Side-chain swaps in a minibinder for a bacterial nucleotidyltransferase domain-containing protein

The target sequence: MTDLIHRTALDLPPEEWKKYQPIQAILQRQSATHSQLERRRKQALRVARQAAELLRKEFDAKKVMLFGSLAIPGNFTLWSDIDLAVFGVPADRFYAAVAAITGLSAEFKVDLIDAETCKASLRDAIDQDGIAL

The starting binder, of 72 residues: SPFSKEEIKEMYKLYLQEYKFYEKYANSLKHNIKKAEGKDPARVRLLKNALKETEQEMANIAKILEALKKMM

Structure prediction before any mutation:
């Protein structure tokens, strides 16, 4: 959680508020937060693409879909998981695939689901908002 | 007030944007808590702490918005 220093300006005598420059402080904080979030989003997409490549090359995945907060504009946060759905990985190899992608990044939790056996409601969400990797 | 009417309106707009950002962030945390519950207790605890901090920030911003509204 970033420091919210400018909030204390409203606790100060009014003659000191201009010295604190609250509009500039708010704008600077918002810009830094936006930049941090965008850098993390780009890192998450890079990991997602690396996971998709691994799934195709090592596990013969036919298709890998990104879904969840990373796939929906405006929903990604600093605490978001990377949610992937895979098609074409045999059931007896699925948990080996989970193990392989778990090791790709220490910074992101990567959740892998088997799209061919998941609940219909989840499959509908992937079809509606998912992004092919 | 040491601020012009225009400055107070701009501060209100900026704080409202920040409130809405934290609101979306809190909703994402709630979703991820629900997904991790029963599966990963340590992650649930981490996410619940982040949610508590986020909700405190929203409450603080709400007080600031109320004060600015009275100054308009």

The binder's two helices lie across a site of mixed character. On the target, W17, P22, I23, I26 and L27 offer a largely nonpolar surface bordered by K18, R29 and Q30, while a loop presents T77, L78 and W79 near the acidic D81, D83 and D111. All structures and outcomes here come from a structural model, and although plausible, they have not been tested by experiment. Each variant is made from and compared with the parent, the best design so far.

1. E7D+R43H is predicted to weaken binding. In the parent, E7 of the first helix and R43 of the second form salt bridges with target K18 and D81, respectively. The variant cannot be placed reliably, but aspartate's shorter reach and histidine's usual lack of charge could undermine these pairs.

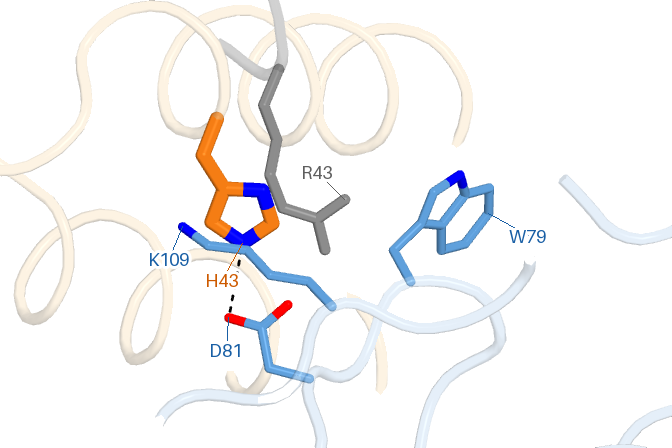
R43H beside target W79, D81 and K109, with the old side chain gray, the new one orange and target residues blue. In every panel, a dashed line is a polar contact in that particular model; only those that persist from model to model count as bonds in the text.

2. Y15W+A67K is predicted to be advantageous and becomes the parent. The larger ring at first-helix position 15 keeps its contact with target I26 and extends to R29, which also gains a salt bridge from binder E57. Neither residue at position 67 touches the target steadily here. Added coverage of R29 may explain the gain.

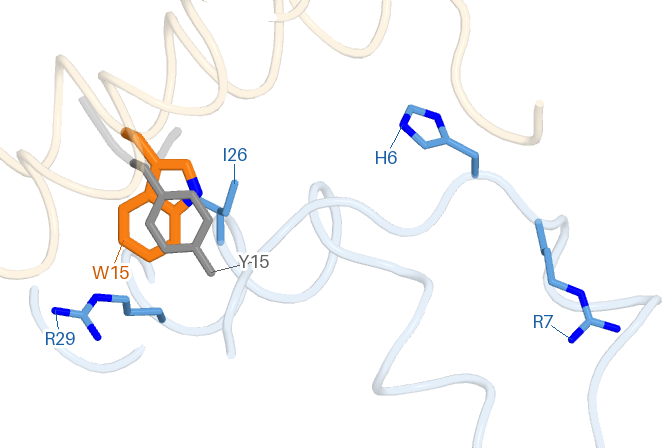
Y15W with target H6, R7, I26 and R29.

3. Y25Q+S28E is predicted to strengthen binding greatly, and both swaps are carried forward. These first-helix positions face the target's loop. Like the tyrosine, Q25 rests against target T77, but it adds a hydrogen bond to the L78 backbone. Serine only grazed T77, whereas E28 lies along T77, W79 and S80. Long, flexible polar side chains seem well suited to this loop's exposed backbone and hydroxyls.

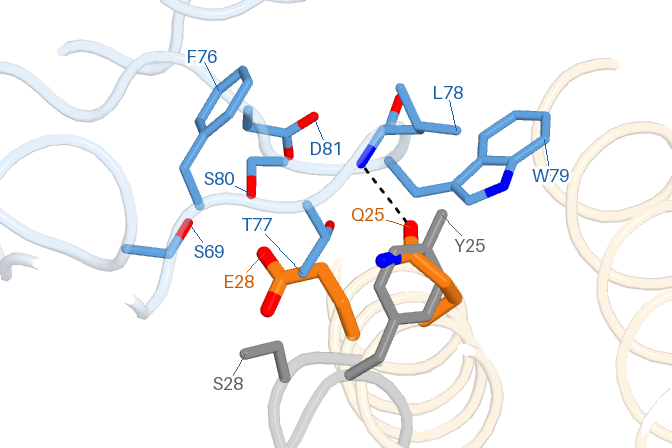
Y25Q+S28E with target S69 and the stretch from F76 to D81.

4. W15E+Q25E+E37A+L46K is predicted to be tolerated, with no clear gain, so the parent stays. E15 still touches target I26 and replaces ring packing on R29 with a salt bridge, while E25 preserves the bond to the L78 backbone. K46, in the second helix, reaches target W79, and loop position 37 stays out of contact. Small gains may offset losses, such as binder Y22's hydrogen bond to target R29.

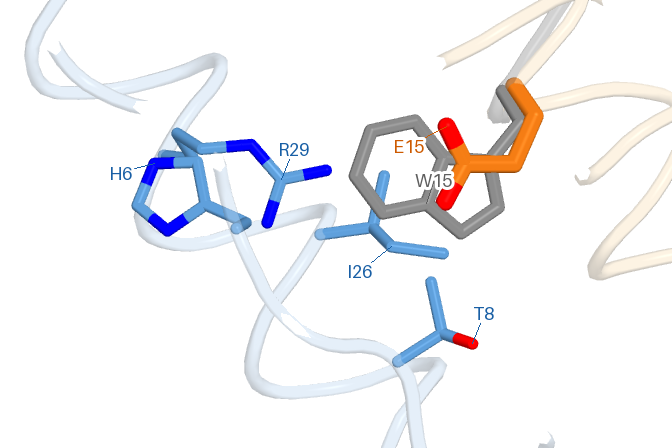
W15E with target H6, T8, I26 and R29.

5. For W15V+K24Y, the prediction is much weaker binding. Valine only brushes the target around I26, where tryptophan packed. In the same helix, Y24 exchanges lysine's hydrogen bond to the target's G74 backbone for bonds to N75. The binder shifts, and its F3 leaves target W17 and P22, so the new contacts apparently cost the original fit.

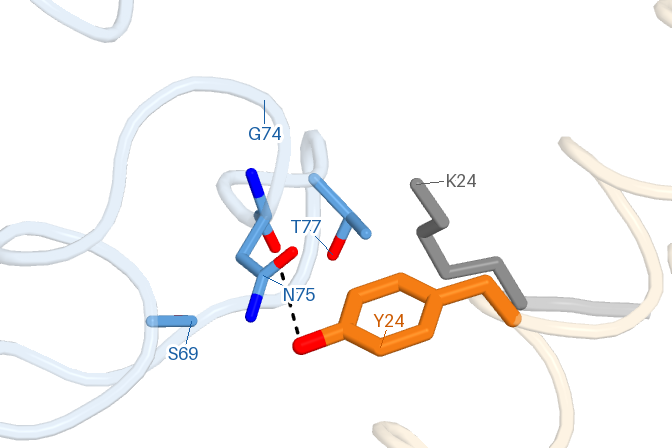
K24Y with target S69, G74, N75 and T77.

6. K24N+L29D is predicted to be severely damaging. Asparagine appears too short to keep lysine's bond to the target's G74 backbone. Further along the first helix, L29 packed against target W79, which aspartate hardly reaches, and a carboxylate is a poor partner for an indole face. Binder Q25 and E28 also lose contacts with the loop.

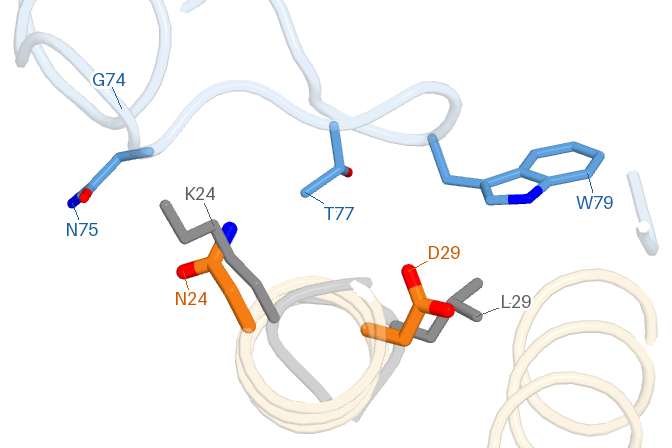
K24N+L29D with target G74, N75, T77 and W79.

7. Q17E+E66A is predicted to leave binding about the same and is not kept. At first-helix position 17, glutamate hydrogen-bonds to target Q30 as glutamine did, since either can accept a bond from an amide. Position 66, in the second helix, has no steady contact either way. Contacts at the target's loop rearrange, with no evident net effect.

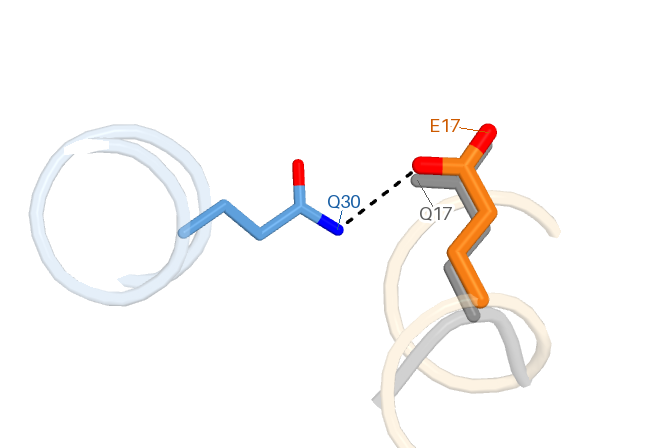
Q17E beside target Q30.

8. L14V+E18D+L47F+M71I is predicted to weaken binding sharply. In the first helix, V14 retains leucine's contacts, and D18 keeps the salt bridge to target R29 but gives up glutamate's packing and its hydrogen bond to Q30. In the second, F47 still meets target W79, while I71 loses methionine's contact with W17. Reduced reach at 18 and 71 is a plausible cause.

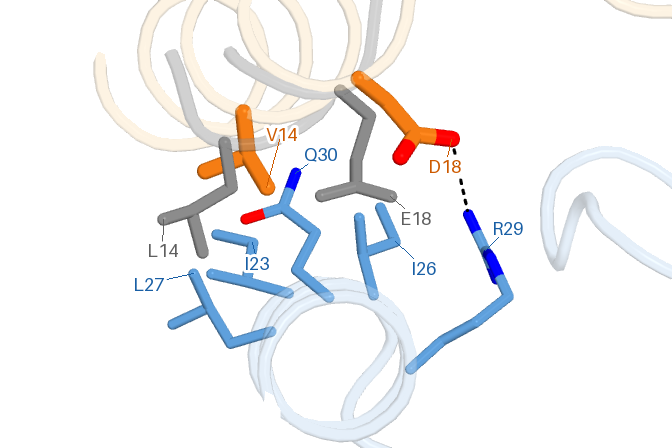
L14V+E18D with target I23, I26, L27, R29 and Q30.

9. E7W+Q25F+E28Y+R43D is predicted to do heavy damage. No dependable bound structure emerges, so the reasons are conjectural. Tryptophan cannot form E7's salt bridge with target K18, and aspartate at 43 would face the like charge of target D81. The rings at 25 and 28 may crowd the target's loop, and phenylalanine cannot reproduce Q25's hydrogen bond.

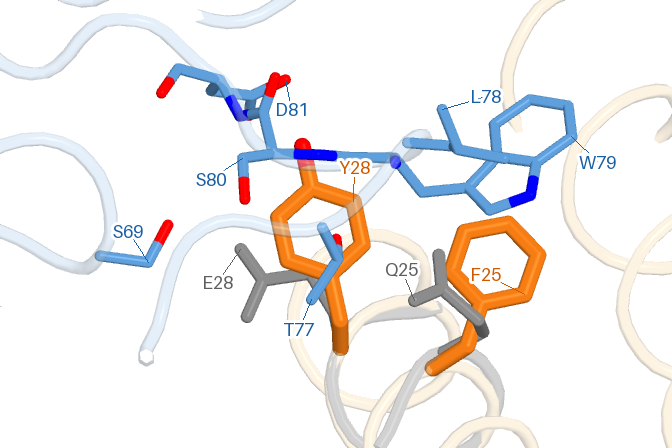
E28Y+Q25F laid onto the parent's pose, with target S69 and T77 to D81.

10. W15Y+Q17E+K20E+E57M is predicted to strengthen binding and becomes the parent. Y15 packs on target I26 without reaching R29, E17 only grazes Q30, and position 20 remains out of contact. In the second helix, M57 trades glutamate's salt bridge with target R29 for packing on H6, to which binder E18 now hydrogen-bonds. Engaging H6 may outweigh the losses at R29, though no swap is tested alone.

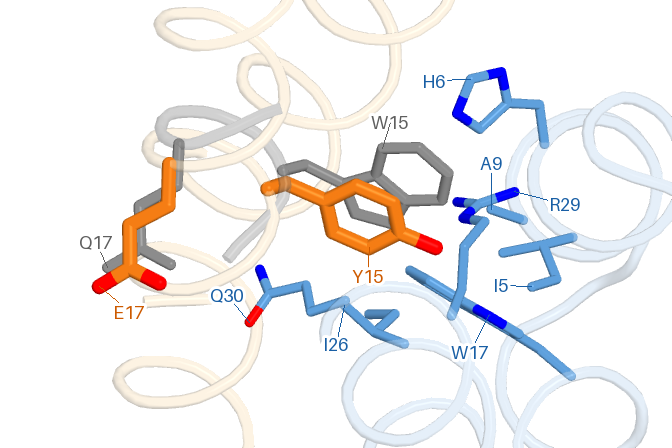
W15Y+Q17E with target I5, H6, A9, W17, I26, R29 and Q30.

11. With L14M+E28Q, binding is predicted to weaken, and the parent stands. Methionine keeps leucine's contacts with target I26, L27 and Q30 and adds I23. Q28 packs along the target's loop but lacks glutamate's hydrogen bond to S69, and binder K35 loses its salt bridge with target D83. The extra packing apparently does not repay these polar losses.

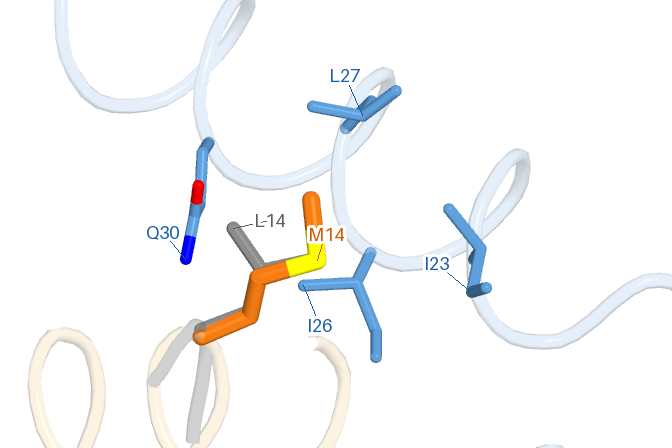
L14M with target I23, I26, L27 and Q30.

12. E18Q+L47I is predicted to be highly damaging. Neutral Q18 loses both the salt bridge with target R29 and the hydrogen bond to H6. Isoleucine, which branches nearer the backbone than leucine, no longer holds target W79 from position 47. Binder N60 and I61 also lose packing on target L10 and H6, suggesting that these conservative swaps loosen the second helix's fit.

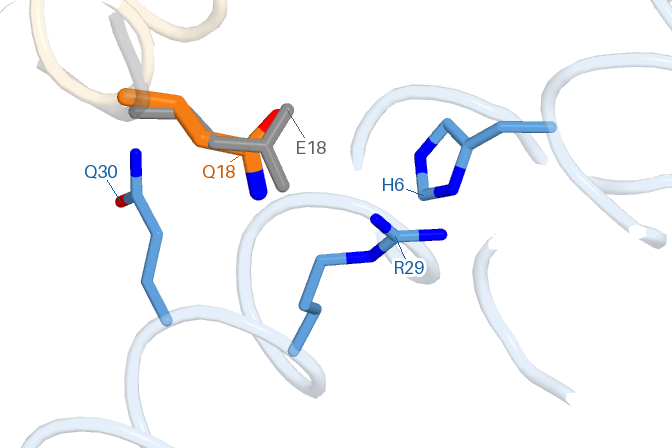
E18Q with target H6, R29 and Q30.

13. Q25Y+R43P is predicted to weaken binding. Tyrosine packs on target L78 and W79 but lacks glutamine's bond to the L78 backbone. Proline removes R43's salt bridge with target D81 and its packing on K109, and may strain the second helix. Binder K35 also ends up near target K109, a like charge.

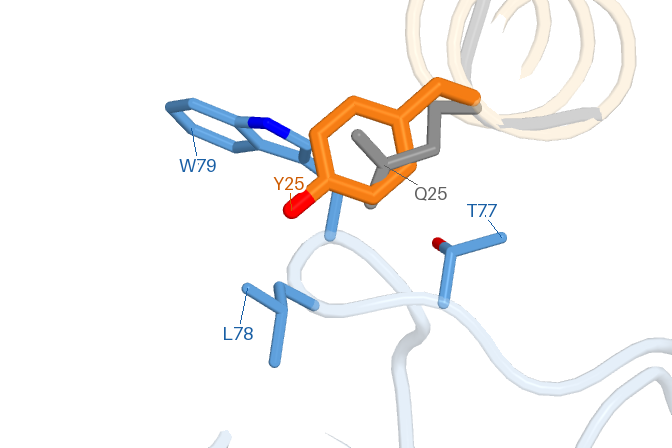
Q25Y with target T77, L78 and W79.

14. A large loss of binding is predicted for P2E+E10D+K24H+L29W, which has no trustworthy placement on the target. In the parent, P2 of the N-terminal loop packs on target P14 and E15, E10 lies against I23, K24 bonds to the G74 backbone and L29 meets W79. Shorter side chains at 10 and 24 or excess bulk at 29 could be responsible.

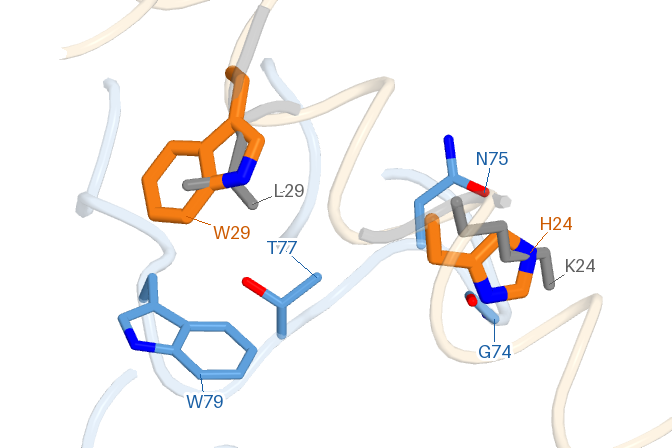
K24H+L29W with target G74, N75, T77 and W79.

15. E18F+K35R is predicted to weaken binding markedly. Late in the first helix, R35 keeps lysine's salt bridges with target D81, D83 and D111. F18 packs on target H6, I26, R29 and Q30 but forfeits glutamate's salt bridge and hydrogen bond. Broader packing seems a poor substitute for a carboxylate in this polar spot.

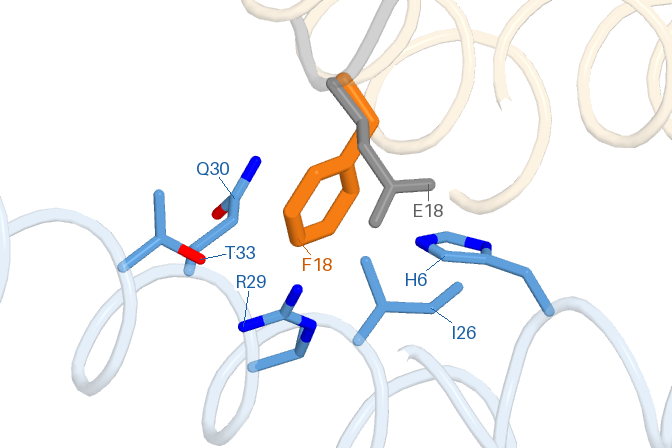
E18F with target H6, I26, R29, Q30 and T33.

16. M11Y+A50Y is predicted to be very damaging. In the first helix, Y11 keeps methionine's contacts with target P22 and I23 but loses W17. In the second, Y50 packs on target W79, as alanine already did. Binder F3, E7 and N60 each lose packing, which suggests that the rigid rings push the surfaces apart.

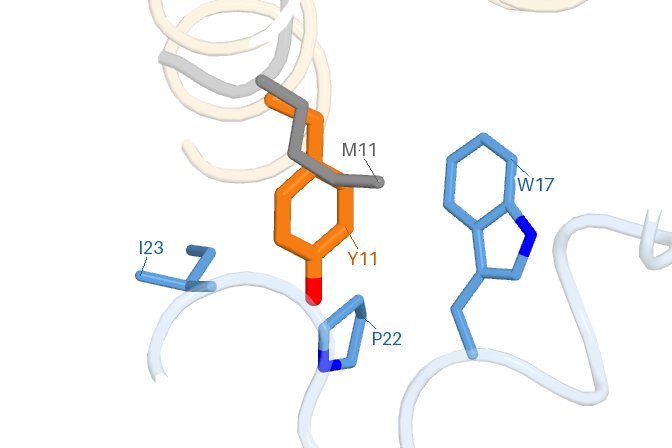
M11Y with target W17, P22 and I23.

The best design overall is variant 10, predicted to bind far more strongly than the start. It carries Q17E+K20E+Y25Q+S28E+E57M+A67K, with position 15 back at tyrosine.

Its sequence: SPFSKEEIKEMYKLYLEEYEFYEKQANELKHNIKKAEGKDPARVRLLKNALKETEQMMANIAKILEKLKKMM

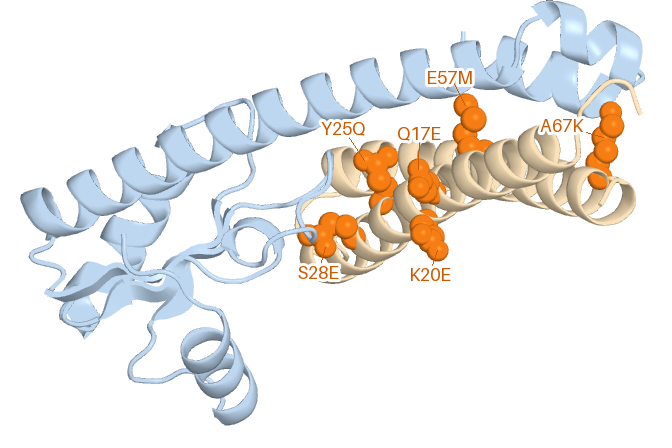
The final complex, with the target pale blue, the binder pale orange and side chains that differ from the start as orange spheres.

Because swaps always come in groups, preferences at single positions remain inferences. The predictions favor closely fitting nonpolar side chains at binder F3, M11, L14 and M71 over the target surface from W17 to L27, and at L29, L47 and A50 around target W79. The second helix also covers target H6 and L10 through M57, N60, I61 and I64, and in the final model K67 bonds to the backbone of target A9 and L12.

Along the target's loop, the predictions favor long polar side chains: binder K24 for the G74 backbone, glutamine or glutamate at 25 for the L78 backbone, and E28 for S69, T77 and S80. They also favor complementary charges, with binder E7 facing target K18, E18 facing R29, and K35 and R43 facing the acidic cluster around D81. Binder positions 15, 17, 37 and 66 appear more permissive. The changes to avoid, on these predictions, are shortening or neutralizing the charged side chains, placing rings at 11, 18, 24, 25 or 50, and introducing a charge at 29 or proline at 43.